User: The target is an HTH arsR-type domain-containing protein from Thermotogota, possibly a single domain of it.

Target sequence: MNNWLVDIFKALGCEWRIEILKTIAAGKANCLCQLEPLFPLDKTTLSRHIKALVRAGLLLQRKKGVLVELEISSPEVLELISLATKIAKKQKGL

Starting nanobody, numbered sequentially along the chain: QVQLAESGGGLVQAGGSLRLSCAASGRISDFANMGWFRQAPGKERDFVAGIARILDEIYYADSVKGRFTITRDNYKNTLYLQMDSLKPEDTAVYYCKGNRFYSGSPGSYPVWGQGTLVTVSS

Predicted structure:
């Protein structure tokens, strides 16, 4: 019940899932079919990462007819990634 | 709802330059991303350039890298596309697009401008 915060950080603890979020956030892709050519991952692995992000509340899936569209759930997701990046850059003196 | 309005299109000779503007009726800091797309006659709408709110990351289509520059002015709520070394192949209707977050609710939605025609003559 009270593991939702841990679930968020577990979902973000993967380089591929961070890159998927960035790709969707940039507007470069909004579905699995558009993500497939951008990543060196098979369809099953990519789908599993997407599901993990959806379960953690970082992505939303929205059906529009036969299409399943993906979107960043809120601006706070972007702020979280940006803040973590700032922390990392300060550690590196950048 | 926030609206996007493009301007700056026109007729230009090959090798010339144009600067497109996309004025938003609201705060562009509320967009997850903004970008430019183009549609040549009889073709699908193609990505040209984009800028993401996350880390202000900028992306270009390979066909325009080194010739086009996207910039964003959050103070003026305007997105720009500087197009240099224009080629006849760049002839298209150019559209501004952004994905805007809902206020107070999860999710985002696309907003498209109406487009501005760029014609590059040989």
């Amino acid at each position: 019940m009270n593991n939702w915060l841990v679930d968020i950080f577990k979902a973000l603890g993967c380089e591929w899932r961070i890159e998927i979020l960035k790709t969707i956030a940039a507007g470069k892709a909004n579905c699995l079919c558009q993500l497939e050519p951008l990543f060196p991952l098979d369809k099953t692995t990519l789908s599993r990462h997407i599901k993990a992000l959806v379960r953690a509340g970082l992505l939303l899936q929205r059906k529009k007819g036969v299409l399943v569209e993906l979107e960043i759930s809120s601006p706070e997701v972007l702020e979280l990634i940006s803040l973590a990046t700032k922390i990392a850059k300060k550690q590196k003196g950048l | 709802q926030v609206q996007l309005a493009e301007s700056g299109g026109g007729l230009v000779q090959a090798g010339g330059s144009l600067r497109l503007s996309c004025a938003a009726s609201g705060r562009i800091s509320d967009f997850a991303n903004m970008g430019w797309f183009r549609q040549a006659p009889g073709k699908e709408r193609d990505f040209v350039a984009g800028i993401a709110r996350i880390l202000d990351e900028i992306y270009y289509a390979d066909s325009v890298k080194g010739r086009f520059t996207i910039t964003r002015d959050n103070y003026k709520n305007t997105l720009y596309l500087q197009m240099d070394s224009l080629k006849p192949e760049d002839t298209a209707v150019y559209y501004c697009k952004g994905n805007r977050f809902y206020s107070g609710s999860p999710g985002s939605y696309p907003v498209w401008g109406q487009g501005t025609l760029v014609t590059v003559s040989s």

Model: Every structure and outcome here comes from computational prediction, and none is measured.

User: What would you expect P106F, in the binder's CDR3, to do to binding?

Model: Probably weaken it. P106 only grazes the target's L60, R62 and S73, and with phenylalanine the binder has no reliably modelled pose. The ring may be too bulky here. The starting design remains the baseline.

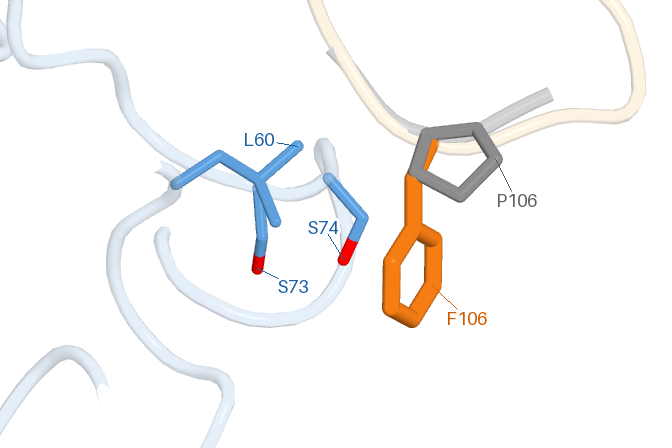
P106F beside target L60, S73 and S74, with the old side chain gray, the new one orange and target residues blue. Dashes in these pictures mark polar contacts in a single prediction; the description keeps to bonds found in a majority of the models.

User: Could Y59L, in CDR2, boost affinity?

Model: Yes, a large gain is predicted. Leucine lies against the target's A26 and K28, as tyrosine does, but the surroundings shift. The binder's framework F47 now meets target G27 and K28, and its A52 reaches A25. Meanwhile, binder N33 loses A26, and R53 loses both L78 and its salt bridge with E79. The smaller side chain may let this face settle closer. Y59L joins the baseline.

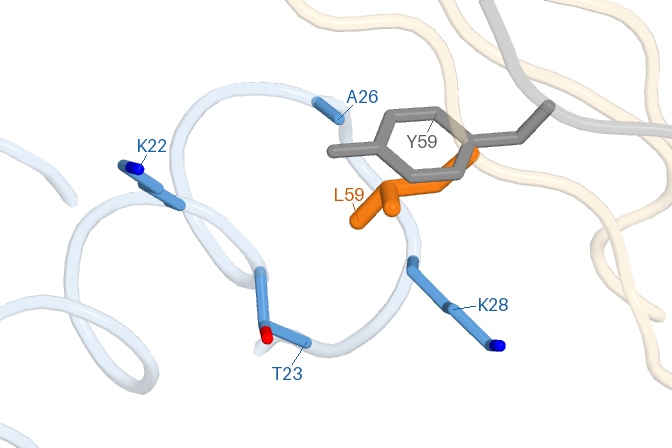
Y59L with target K22, T23, A26 and K28.

User: Does P106S impair binding?

Model: No, predicted binding stays about level. Like proline, serine just brushes the target's L60 and S73. Proline's rigidity therefore seems dispensable, which points to bulk as the trouble with phenylalanine. The baseline keeps P106.

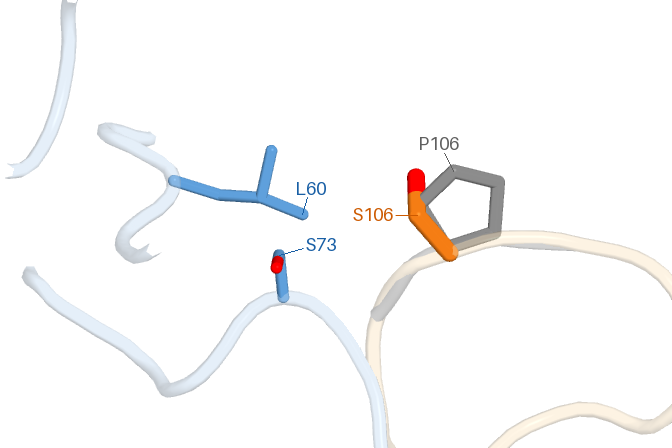
P106S near target L60 and S73.

User: Is S108Y, in CDR3, harmful or helpful?

Model: Harmful, by the prediction. Serine hydrogen-bonds to the target's E71 through both backbone and side chain. Tyrosine keeps only the backbone bond, though it adds packing on E71 and I72 and a bond to the I72 backbone. Despite gains elsewhere too, binder I54 loses target P75 and binder L55 loses K22. Fitting the ring may pull CDR2 out of place, so S108 stays.

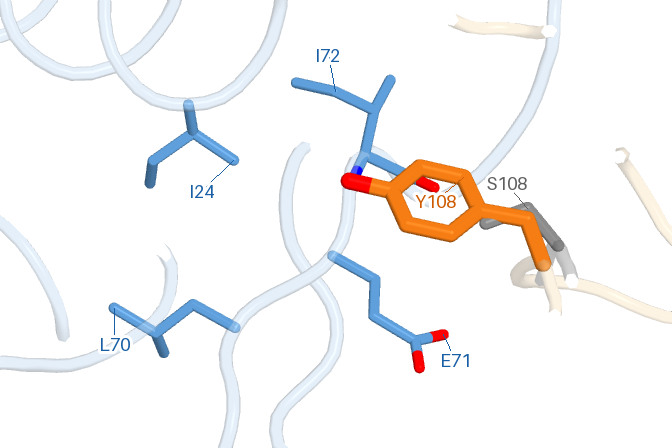
S108Y with target I24, L70, E71 and I72.

User: What should G50K, in CDR2, do to binding?

Model: Probably weaken it greatly. G50 sits just within reach of the target's A26, and the lysine variant has no dependable pose. There is likely no room for a long, charged side chain so near that small nonpolar residue. The swap is dropped.

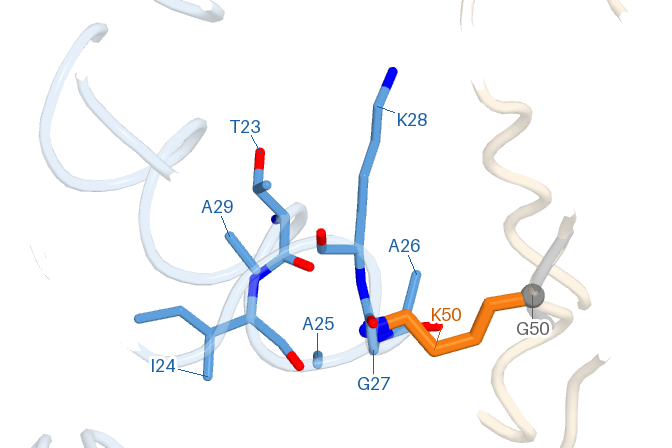
G50K laid onto the baseline's pose, near target A25, A26, G27 and K28.

User: Could I28T, in CDR1, strengthen binding?

Model: No, predicted binding falls sharply. Neither residue makes lasting contact with the target, and the only change is that binder N33 regains target A26. The contacts do not explain the loss, though isoleucine might support the shape of CDR1. I28 stays.

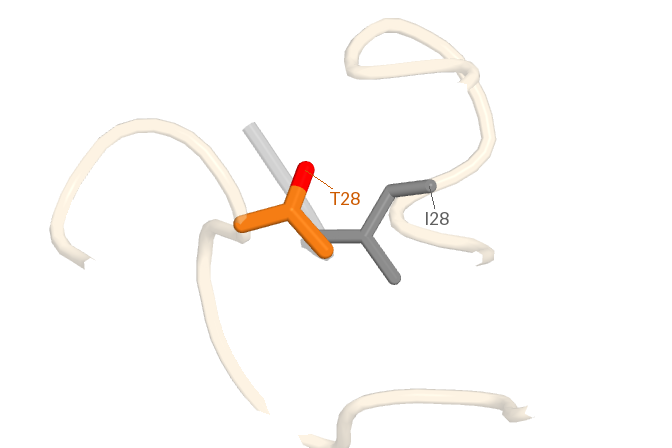
I28T, with no target residue close enough to be drawn.

User: Does F101L, in CDR3, impair binding?

Model: Yes, severely, according to the prediction. F101 rests on the target's I72, S74 and P75, and with leucine no convincing pose emerges. Being hydrophobic is apparently not enough: this patch seems to need the broad, flat ring. The baseline keeps F101.

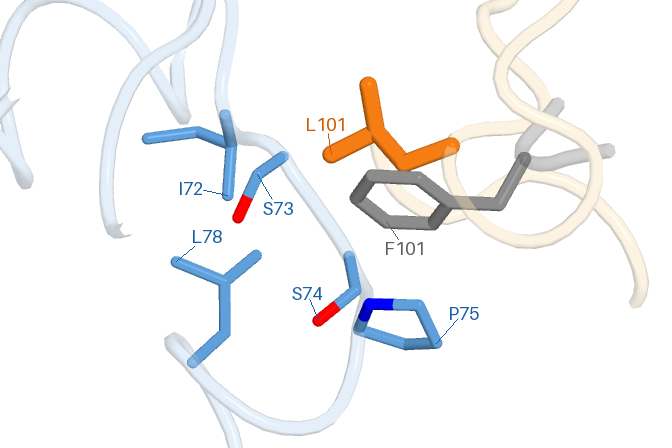
F101L laid onto the baseline's pose, by target I72, S74, P75 and L78.

User: Are N33D, in CDR1, and F101H harmful or helpful together?

Model: Very harmful, as modelled, with no trustworthy pose. N33 touches the target's A25 and hydrogen-bonds to its backbone, and aspartate lacks the amide that can donate such a bond. Histidine offers target I72, S74 and P75 a smaller, more polar ring. Either swap could be responsible, and neither is kept.

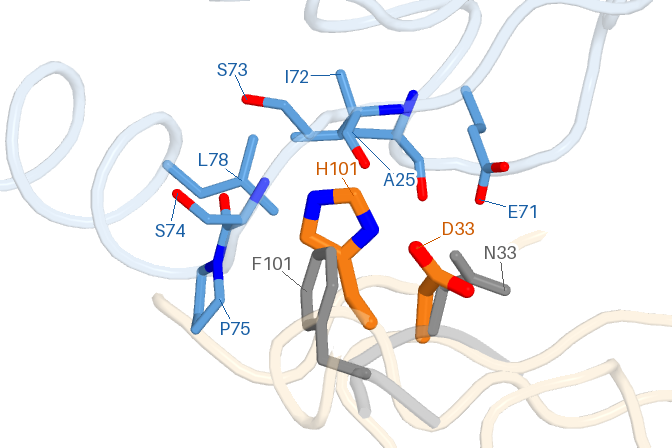
N33D and F101H laid onto the baseline's pose, with target A25, I72, S74 and P75.

User: What would you expect from Y102D, in CDR3?

Model: Probably much weaker binding. Y102 has no persistent target contact, yet the aspartate variant cannot be placed with confidence. Contacts offer no explanation, although tyrosine may help shape the loop that presents F101. Y102 stays.

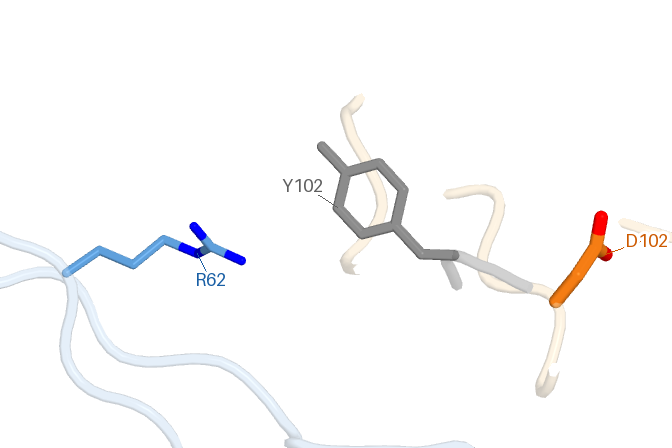
Y102D laid onto the baseline's pose, near target R62.

User: Could E57D, in CDR2, improve affinity?

Model: No, it likely reduces it greatly. E57 lies along the target's K22 and forms a salt bridge with it, while aspartate leaves the pose uncertain. The charge is the same but the side chain is one carbon shorter, so reach may be what matters. The baseline is unchanged.

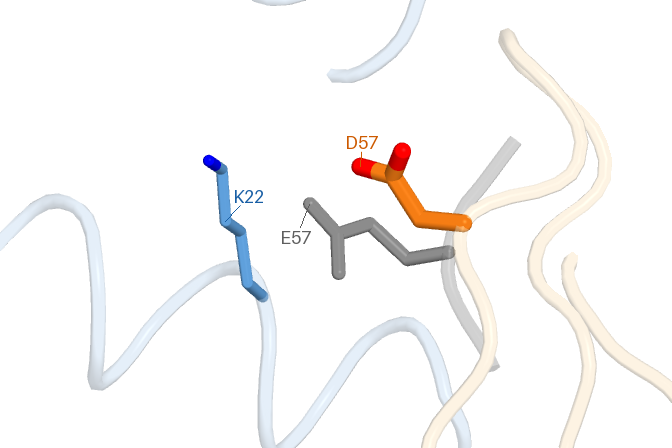
E57D beside target K22.

User: Does pairing A32Y, in CDR1, with N99R, in CDR3, impair binding?

Model: No, predicted binding improves. Neither original residue has a steady hold on the target. Tyrosine now packs against the target's A25 and L78, and arginine just reaches its E71. Binder N33 also regains target A26, while I54 loses P75. Covering more nonpolar surface and placing a positive charge near a glutamate could both help, so the credit cannot be divided. Both swaps enter the baseline.

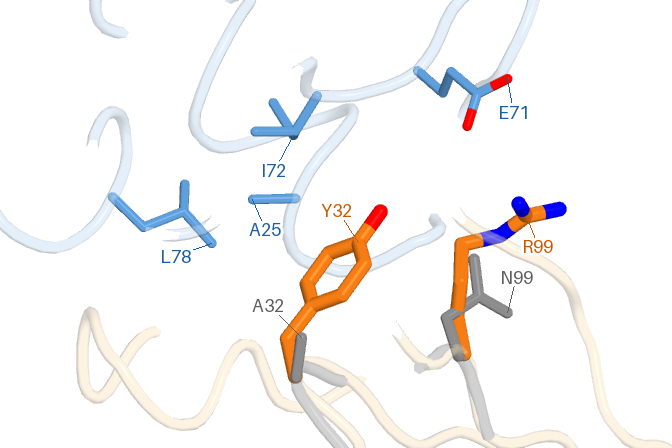
A32Y and N99R with target A25, E71, I72 and L78.

User: Is G107N, in CDR3, harmful or helpful?

Model: Harmful, the prediction suggests. G107 makes a backbone-to-backbone hydrogen bond with the target's S73. Asparagine gives that up to touch and hydrogen-bond to target R62. Binder I54 recovers target P75, but Y32 loses A25 and L78. Glycine probably permits a close backbone approach that the new bond cannot replace. G107 stays.

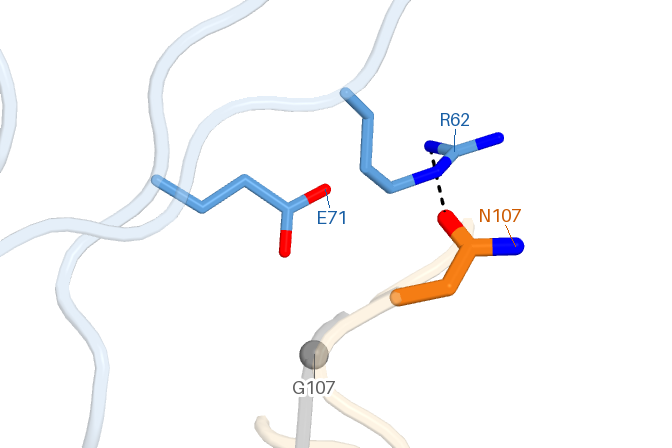
G107N near target R62 and E71, with the old binder laid onto the new pose.

User: What would L55F, in CDR2, and P106D do to binding together?

Model: Probably weaken it a great deal. L55 nestles against the target's K22, L78, I81 and S82. Phenylalanine trades I81 for A25, and binder A52 loses target A26. Aspartate at 106 only skims target L60, S73 and S74. The ring may displace CDR2, or the charge may be unwelcome, and this variant cannot tell which. Both are dropped.

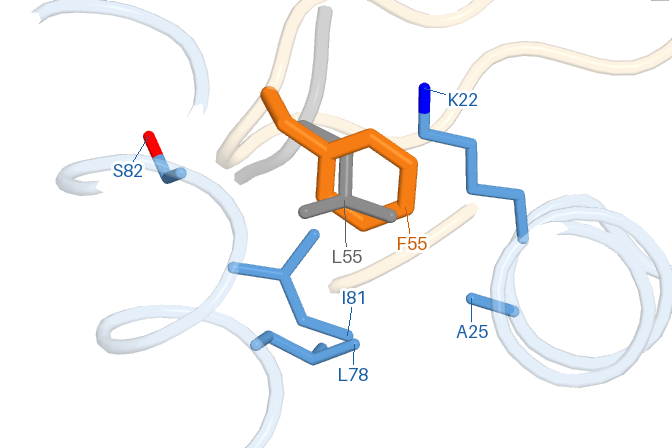
L55F among target K22, A25, L78, I81 and S82.

User: Could E57L boost binding?

Model: Yes, it is predicted to. In the current baseline, E57 packs against the target's K22 without the earlier salt bridge. Leucine keeps that packing, although binder F101 slips off target L78. A nonpolar side chain plausibly suits lysine's hydrocarbon stem and avoids partly burying a charge. E57L joins the baseline.

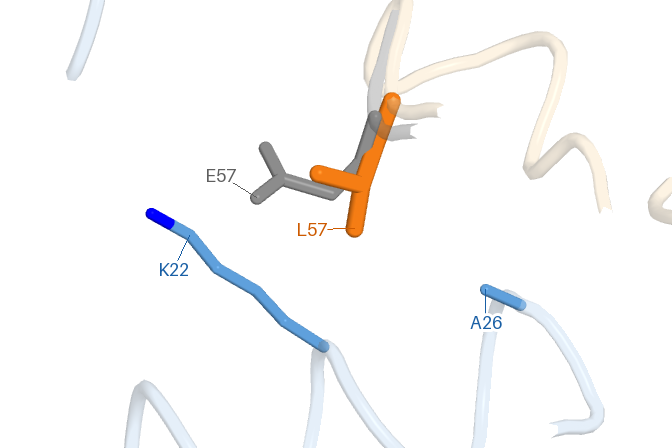
E57L with target K22 and A26.

User: Does L57A impair binding?

Model: Yes, the predicted loss is large. Alanine no longer holds the target's K22, and binder F101 regaining target L78 does not compensate. Taken with glutamate, aspartate and leucine, this suggests position 57 needs enough carbon surface to lie along K22, and no charge is required. L57 stays.

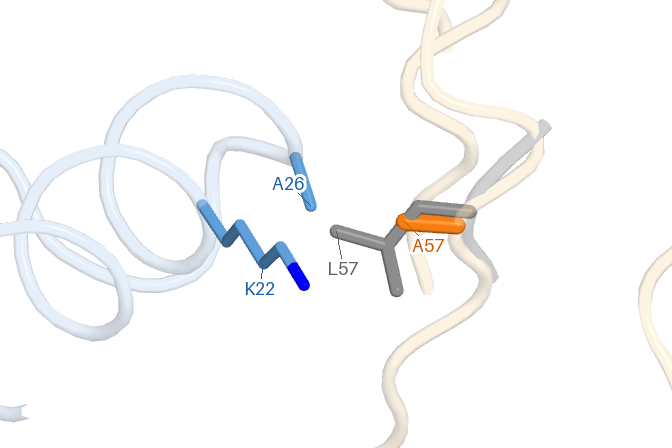
L57A with target K22 and A26.

User: Is Y32L together with G107H harmful or helpful?

Model: Very harmful, in the prediction. Leucine still touches the target's L78, as tyrosine does. Histidine, like asparagine, exchanges the backbone bond with target S73 for contacts with R62. CDR2 also loosens: A52 loses target A26, I54 its bond to S82, and L55 its contact with K22. The echo of G107N makes histidine a suspect, but leucine may contribute. Neither is kept.

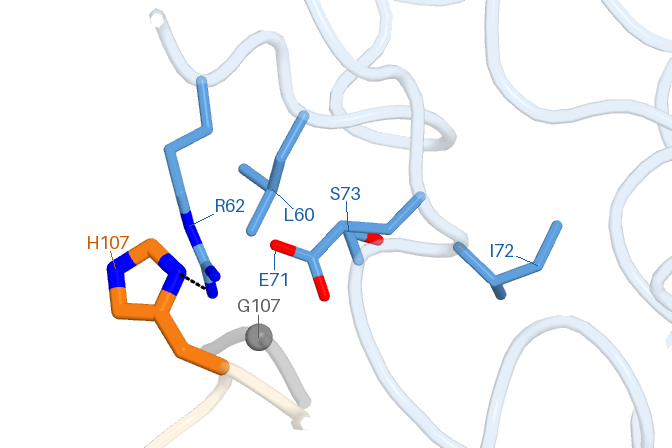
G107H with target L60, R62, E71, I72 and S73.

User: What would you expect of Y32R?

Model: Probably far weaker binding. Arginine leaves the target's L78 and forms a salt bridge with its E71. Binder A52 loses target A25 and A26, and I54 loses E79. The baseline's R99 already pairs with E71, so a second arginine may add little while giving up useful packing. Y32 stays.

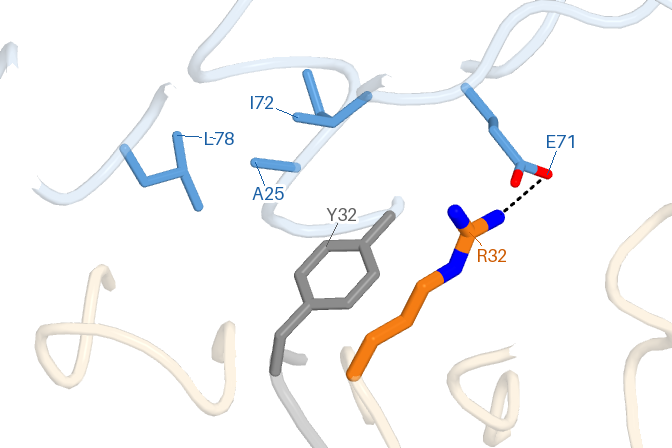
Y32R with target A25, E71, I72 and L78.

User: Could I54A, in CDR2, strengthen binding?

Model: No, binding likely stays level. Alanine loses isoleucine's packing on the target's L78 and E79 but keeps the backbone hydrogen bond to S82, and binder F101 picks up L78. The backbone seems to matter more here than the side chain. The baseline keeps I54.

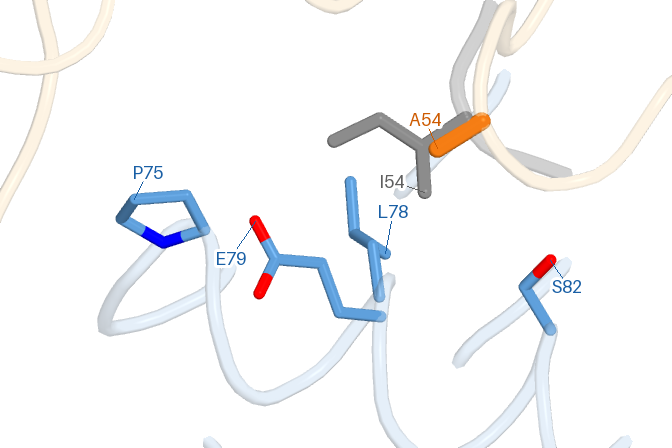
I54A with target P75, L78, E79 and S82.

User: Which design comes out best?

Model: The one carrying A32Y, E57L, Y59L and N99R. It has a confidently modelled interface and is predicted to bind far better than the starting nanobody.

Final sequence: QVQLAESGGGLVQAGGSLRLSCAASGRISDFYNMGWFRQAPGKERDFVAGIARILDLILYADSVKGRFTITRDNYKNTLYLQMDSLKPEDTAVYYCKGRRFYSGSPGSYPVWGQGTLVTVSS

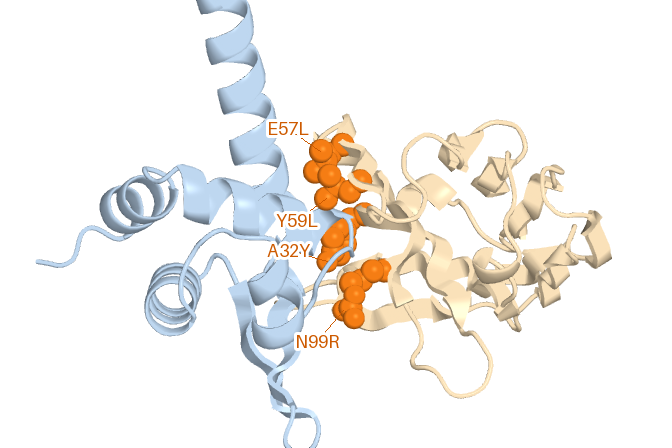
The whole final complex, with the target pale blue, the binder pale orange and the side chains that differ from the start as orange spheres.

User: What does this target want from a binder?

Model: The predictions favor close-fitting nonpolar side chains along the target's K22 to K28. Leucine suits binder position 57, against K22, and position 59, against A26 and K28. Binder F47 and A52 add packing, N33 bonds to the A25 backbone, and glycine at 50 seems to leave necessary room. Binder L55 spans target K22, L78, I81 and S82, while position 54 tolerates alanine with its backbone bond intact.

Aromatic rings are favored at binder 101, over target I72, S74 and P75, and at 32, against L78. Small residues suit 107 and 108, where glycine bonds to the target's S73 backbone and serine to E71. Binder R99 also pairs with E71, though its benefit is never separated from that of Y32.

The predictions argue against bulk at binder positions 50 and 106 to 108, short side chains at 57, leucine at 101 and arginine at 32. They also favor keeping I28 and Y102, which appear to matter without steadily touching the target. Here, a new hydrogen bond or salt bridge tends not to pay when it costs the existing fit.